Client: The target is a polyketide cyclase/dehydrase/lipid transport protein from Actinomycetota: MERLSYIDEHAREVDANRDRAWKAVCRVAGTDPANPSGAMTGFAVESAEEPSRLALHGRHWFSRYQLIFELDEHGPGRTTVRAITRAEFPGPHGKVYRALVIGTGGHVLVVRWMLRKIAAAA

The starting nanobody, numbered sequentially, is: QLQLVESGGGLVQAGGSLRLSCTASGSTFIMGWFRQGPGKEREFVAYISVSSGITYYADSVKGRFTISRDNAKNTLYLQMNSLKSEDTAVYYCAAVRFPSLFAVDVWGKGTRVTVSS

Backbone model:
Amino acid sequence: MERLSYIDEHAREVDANRDRAWKAVCRVAGTDPANPSGAMTGFAVESAEEPSRLALHGRHWFSRYQLIFELDEHGPGRTTVRAITRAEFPGPHGKVYRALVIGTGGHVLVVRWMLRKIAAAA
Amino acid sequence: QLQLVESGGGLVQAGGSLRLSCTASGSTFIMGWFRQGPGKEREFVAYISVSSGITYYADSVKGRFTISRDNAKNTLYLQMNSLKSEDTAVYYCAAVRFPSLFAVDVWGKGTRVTVSS
Repeated sequence: MERLSYIDEHAREVDANRDRAWKAVCRVAGTDPANPSGAMTGFAVESAEEPSRLALHGRHWFSRYQLIFELDEHGPGRTTVRAITRAEFPGPHGKVYRALVIGTGGHVLVVRWMLRKIAAAA
Repeated sequence: QLQLVESGGGLVQAGGSLRLSCTASGSTFIMGWFRQGPGKEREFVAYISVSSGITYYADSVKGRFTISRDNAKNTLYLQMNSLKSEDTAVYYCAAVRFPSLFAVDVWGKGTRVTVSS
């Protein structure tokens, strides 16, 4: 089974302990059953190691992707949330799509937007 | 919710031409065409980036099909020339709304194209 290729990672400090940051990650990613209207994504849970690592995966017609959140607590009330992206772009049409999304900076904006929402929800 | 409405399908003789249209109810990042022939999986045909105008075509249609867009009408076109029986399929308009790896695909209901010998 082939691993998806590394794309990038981004991190943000969250003013919350790791348990609270974890709940915020789950809410934004749409994996919290208690808040089903909180987020809408094309993701399914691949694995969850609460409260430290949540791996999500999904696909659409240009790509198959994985989004991994890793949470590291640095002290009481301070957690770093890292968003790691892996993806593949099947076929020549997927490779052109990759260039358009990655080359324009659109992917970075979306990931950073998600990290801001996580920090606000914590 | 973005909606895509296709039109222009029909019956055409081999060697003939047909023009498909797809109107979008809102803004899009990329629009394109896929098709599904009898007993086949859905396959990529062509797409166009809305902002840059960059196009890409499947090898099987290159030189015969032209994708274009009327930005004022929010309408995607597929001009199909030199049609072959192998082009018989349901043609689907598809779109991606945002430049994201995580975007959800939007699909039209399809329009049938039949190429007779």

Consultant: Every structure and binding outcome here is a prediction from a modelled interface, not a measurement.

Client: Does V104T disrupt the binder's association with the target?

Consultant: No, predicted association is essentially unaffected. Binder Val104 only grazes target Gly42, and threonine just brushes that residue and Thr41. The parent sequence, our best so far, stays.

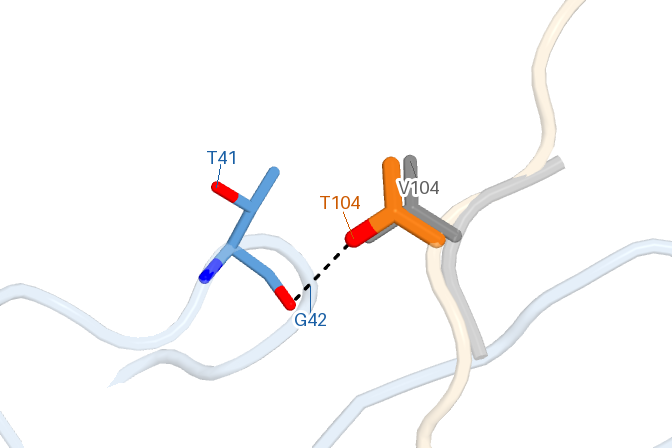
V104T beside target Thr41 and Gly42, with the old side chain gray, the new one orange and the target blue. The close-ups each come from a single predicted structure, whose polar contacts are dashed; a bond that most other predictions lack is treated as absent in the text.

Client: Does the S52W candidate hold on more tightly?

Consultant: Seemingly not; its modelled grip stays similar. Serine skims target Leu100, and even the much larger tryptophan only skims Leu100 and Thr104. The edit is dropped.

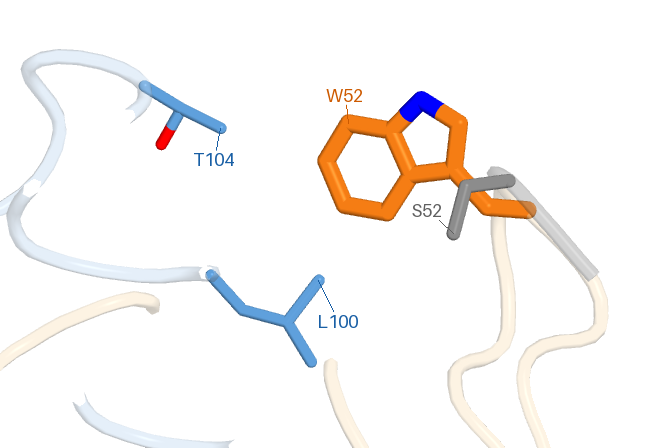
S52W near target Leu100 and Thr104.

Client: What do V96F and V104S do to affinity?

Consultant: They raise predicted affinity, giving a new parent sequence. Binder Val96 rests against target Trp61, Phe62 and Tyr97, whereas phenylalanine meets His60 and Phe62. Binder position 104 loses its faint touch on target Gly42. Elsewhere, the backbones of binder Pro99 and Ala103 gain hydrogen bonds to target His107 and Tyr65, respectively. An aromatic side chain may suit the ring-rich target loop, but neither edit is tested alone.

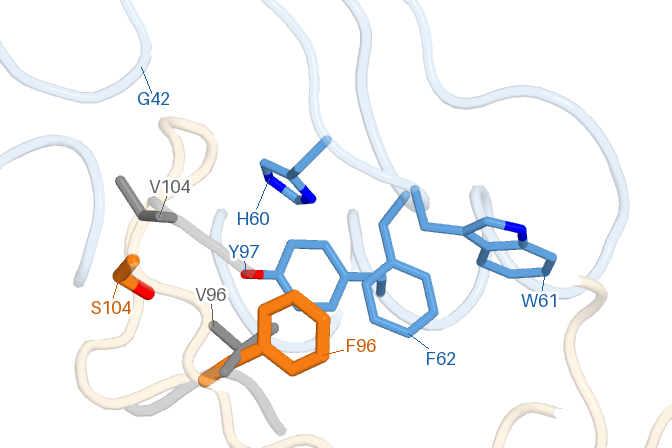
V96F and V104S with target Gly42, His60, Trp61, Phe62 and Tyr97.

Client: Does I54T disrupt association?

Consultant: No, computed association is about the same, so the parent sequence stands. Threonine packs against target Leu100, which isoleucine hardly reaches. However, binder Leu101 loses a hydrogen bond to target Ser63, and binder Phe102 leaves target Val111, so gains and losses may cancel.

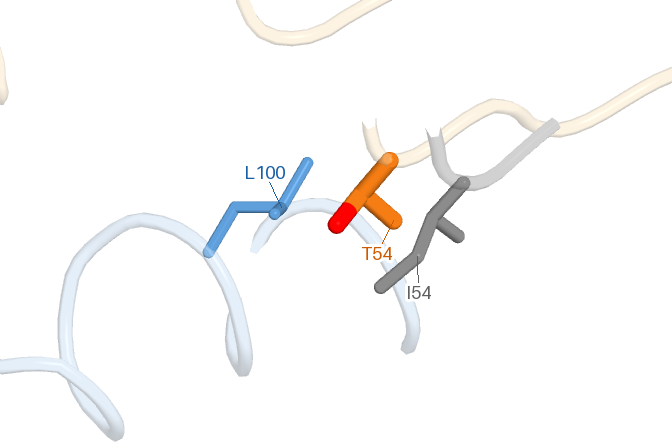
I54T beside target Leu100.

Client: Does the candidate with Y47Q and F102N hold on more tightly?

Consultant: Seemingly not; its predicted grip loosens greatly. Binder Tyr47 normally lies against target Phe62, His93 and Val96 and hydrogen-bonds to the backbone of His93 and Tyr97. Binder Phe102 occupies a largely hydrophobic target pocket including Phe43, Tyr65, Leu67 and Met114. Smaller polar amides probably replace these rings poorly, but the candidate has no reliable pose, and the edits cannot be separated.

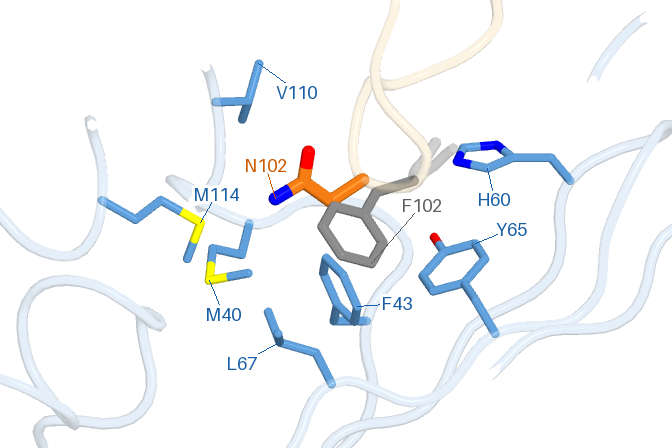
F102N among target Phe43, Tyr65, Leu67 and Met114.

Client: What do Y56H and S100D do to affinity?

Consultant: They are predicted to reduce it. Binder Tyr56 covers target Pro92 and His93, while binder Ser100 touches target Val110 and bonds through its backbone to Tyr97. Histidine offers less surface, and aspartate may bring charge into nonpolar surroundings. Either could hurt, though the new contacts are uncertain.

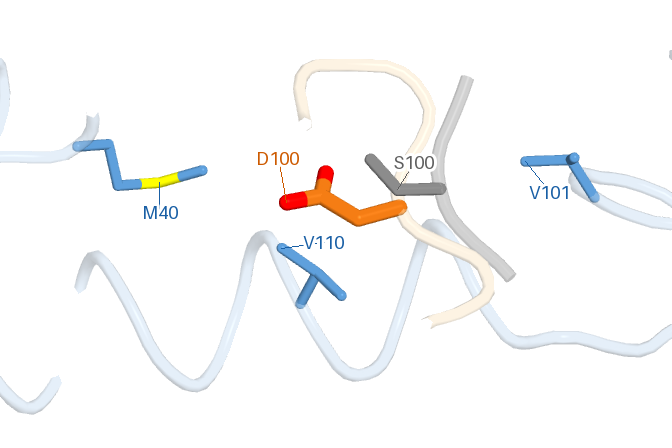
S100D with target Met40, Val101 and Val110.

Client: Do P99Q and L101S disrupt association?

Consultant: Yes, modelled association weakens. Binder Pro99 sits against target Gly106 and shares a backbone hydrogen bond with His107. Binder Leu101 nestles among target residues including Tyr65, Ala87 and Phe89. No dependable pose emerges, so lost loop rigidity and lost hydrophobic packing are only possible explanations.

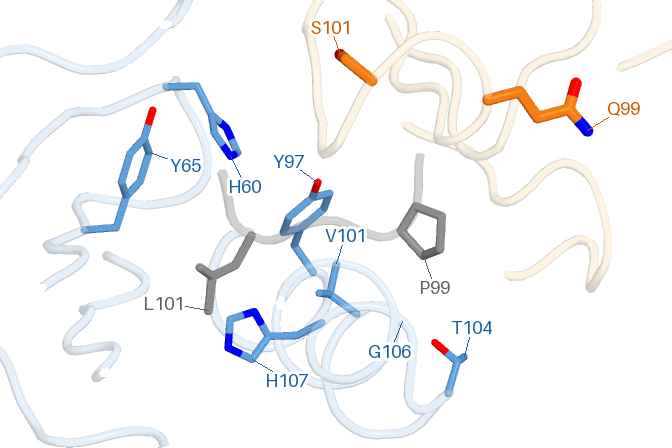
P99Q and L101S laid onto the parent's pose, with target Tyr65, Gly106 and His107.

Client: Does the L101W candidate grip more tightly?

Consultant: Seemingly not; its expected grip loosens. Tryptophan is hydrophobic too, but may be too bulky for leucine's space beside target Thr85, Ala87 and Phe89. The candidate cannot be placed confidently enough to confirm that.

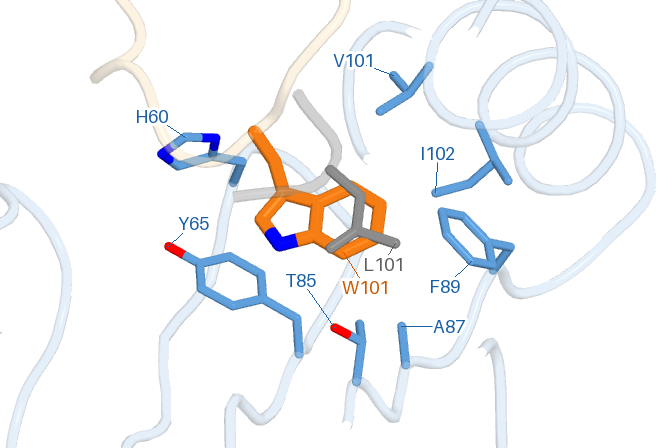
L101W among target Tyr65, Thr85, Ala87 and Phe89.

Client: What happens to affinity with Y47H and S100T?

Consultant: It falls in the prediction. Binder His47 keeps target Phe62 but loses tyrosine's packing against His93 and Val96, along with its hydrogen bonds to that helix's backbone. Binder Thr100 retains serine's contacts, although neighbouring Pro99 lets go of target Gly106 and His107. Histidine's shorter reach is a plausible cause, but threonine may contribute.

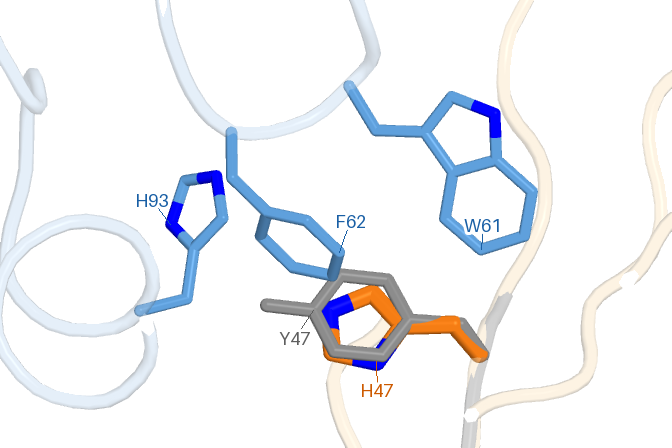
Y47H, with the old binder laid onto the new pose, near target Trp61, Phe62 and His93.

Client: Do P99F and S100A disrupt association?

Consultant: No, predicted association hardly changes, and the parent sequence stays. Binder position 99 trades target Gly106 and the His107 hydrogen bond for packing against target Leu100, Val101 and Thr104. Binder Ala100 loses target Val110 but keeps the backbone bond to Tyr97, which needs no serine hydroxyl. The new hydrophobic contact may offset the losses.

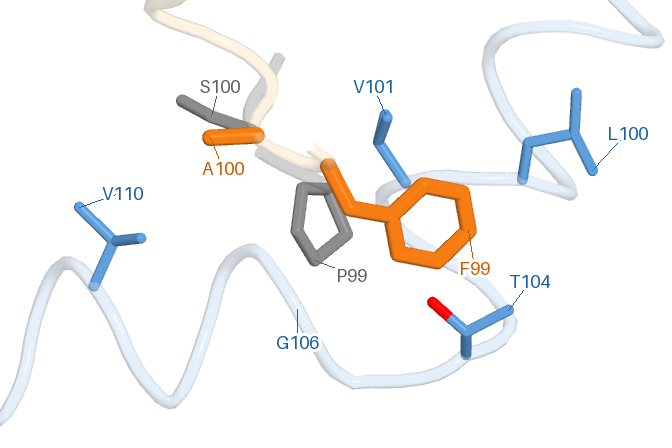
P99F and S100A with target Leu100, Val101, Thr104, Gly106 and Val110.

Client: Does the F102G candidate hold on more tightly?

Consultant: Seemingly not; its computed grip loosens. Glycine has no side chain to fill the pocket around target Phe43, Tyr65 and Leu67. Its pose is uncertain, but this lone edit suggests that phenylalanine itself matters here.

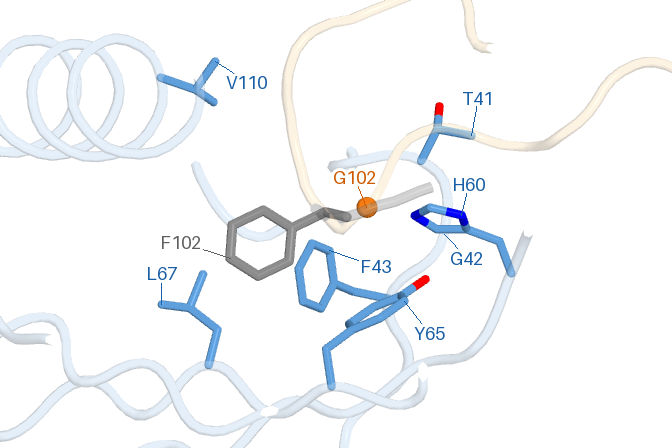
F102G near target Phe43, His60, Tyr65 and Leu67.

Client: What do S49T and F102T do to affinity?

Consultant: They sharply reduce predicted affinity, leaving no trustworthy pose. Binder Ser49 normally touches target Leu100, where an added methyl might crowd it. At binder position 102, threonine is probably too small and polar for the pocket. That fits the other replacements of Phe102, although S49T may share the blame.

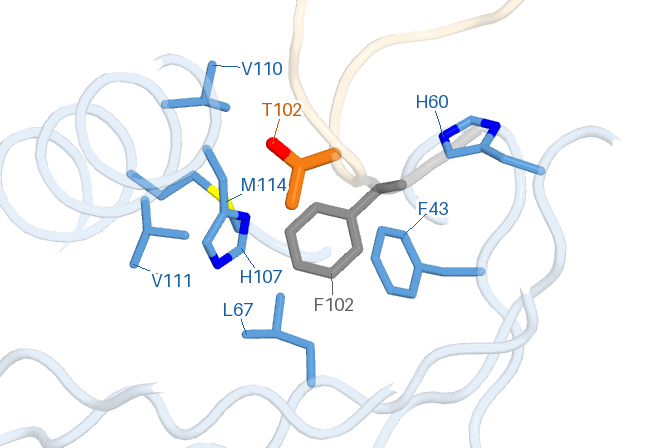
F102T among target Phe43, Leu67, His107 and Met114.

Client: Do F98I and L101P disrupt association?

Consultant: No, modelled association is strongly promoted, and this becomes the parent sequence. Binder Phe98 only grazes target Tyr97, and isoleucine lightly touches Tyr97 and Val110. Binder Pro101 keeps the backbone bonds to target His60 and Ser63 and the packing against Ala87, Phe89 and His107, exchanging Ile7, Tyr65 and Thr85 for Ile102. Binder Ser100 also gains a hydrogen bond to target His107. Proline may stiffen the loop in its bound shape while being both compact and nonpolar, unlike tryptophan or serine. Still, the credit belongs to the pair.

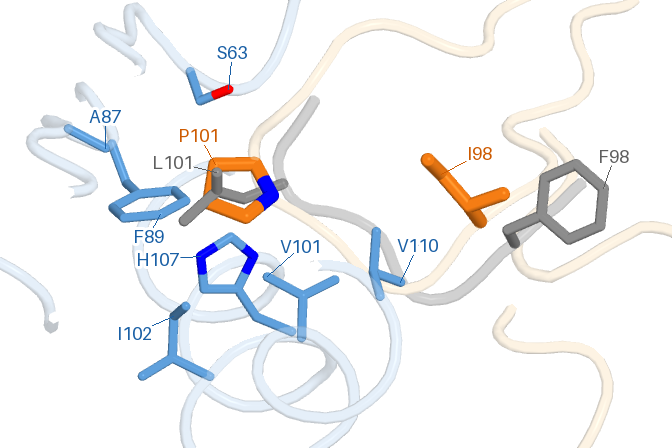
F98I and L101P with target Ser63, Ala87, Phe89, Ile102, His107 and Val110.

Client: Does the candidate with A103G and D105A grip more tightly?

Consultant: Seemingly not; its predicted hold weakens. Binder Gly103 keeps the backbone bond to target Tyr65 but loses alanine's packing against His60 and Tyr65. Binder Ala105 gives up aspartate's slight contact with target His60. The missing methyl, a floppier loop or the lost charge could each matter.

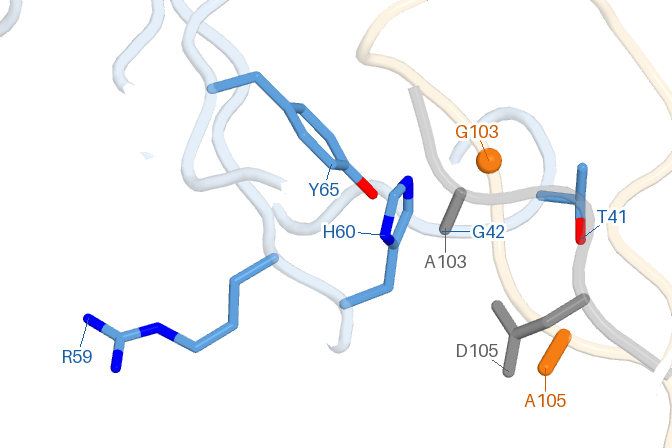
A103G and D105A near target Arg59, His60 and Tyr65.

Client: What does I30L do to affinity?

Consultant: It raises computed affinity, so the edit joins the parent sequence. Binder Ile30 touches target Tyr97 and Leu100, while leucine keeps only Tyr97. Meanwhile, binder Phe29 gains target Tyr97, and binder Phe44 gains target Trp61. Leucine's own contacts don't explain the improvement; its different branching may let those rings settle better.

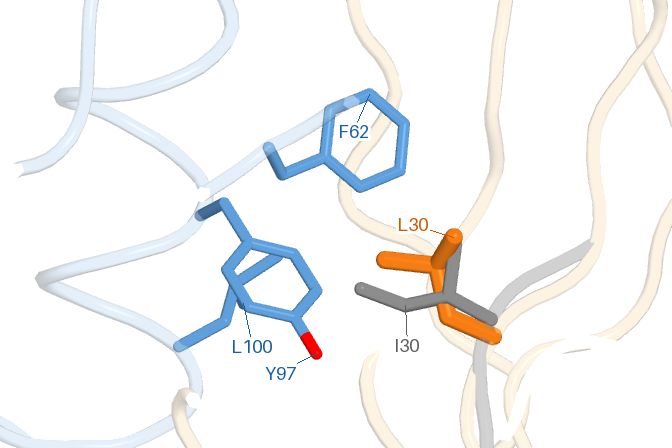
I30L beside target Phe62, Tyr97 and Leu100.

Client: Do P99A and D105G disrupt association?

Consultant: Yes, association is expected to weaken. Binder Ala99 keeps target Gly106 and the His107 backbone bond but loses proline's contact with Val110. Binder Gly105 no longer brushes target His60. Both edits could make the loop more flexible, and neither is kept.

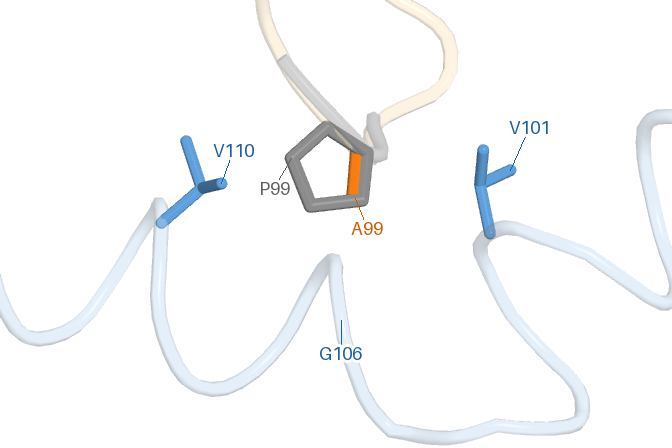
P99A with target Val101, Gly106 and Val110.

Client: Which design is best overall?

Consultant: The one carrying I30L, V96F, F98I, L101P and V104S, predicted to bind far better than the start: QLQLVESGGGLVQAGGSLRLSCTASGSTFLMGWFRQGPGKEREFVAYISVSSGITYYADSVKGRFTISRDNAKNTLYLQMNSLKSEDTAVYYCAAFRIPSPFASDVWGKGTRVTVSS

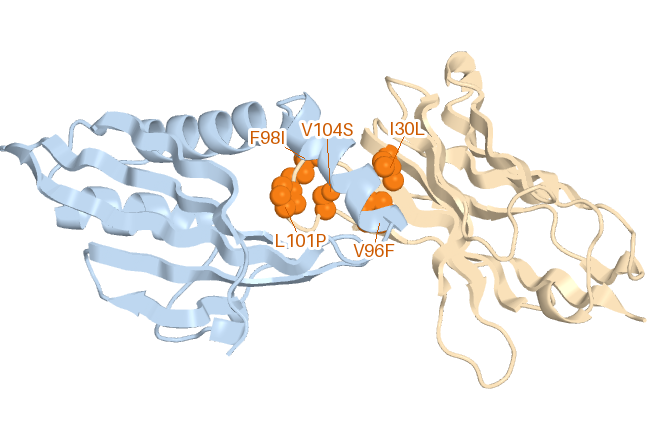
The final complex, with the target pale blue, the binder pale orange and side chains that differ from the start as orange spheres.

Client: What does this target want from a binder?

Consultant: The predictions favor a largely hydrophobic surface secured by backbone hydrogen bonds. On the binder, that means aromatic Phe102 in the pocket and Tyr47 reaching the target's His93 helix with ring and hydroxyl. They favor compact, nonpolar Pro101 together with Ile98, Phe96 together with Ser104, and leucine at position 30 against target Tyr97. Binder residues 99 to 101 and 103 supply the backbone bonds, and Ala103 and Asp105 seem worth retaining.

Binder positions 52, 54 and 104 appear indifferent to the single edits tried. The predictions disfavor small or polar residues at 102 and tryptophan at 101. Paired edits also caution, less firmly, against shortening Tyr47, putting charge at 100, making 101 polar or loosening the loop with glycine.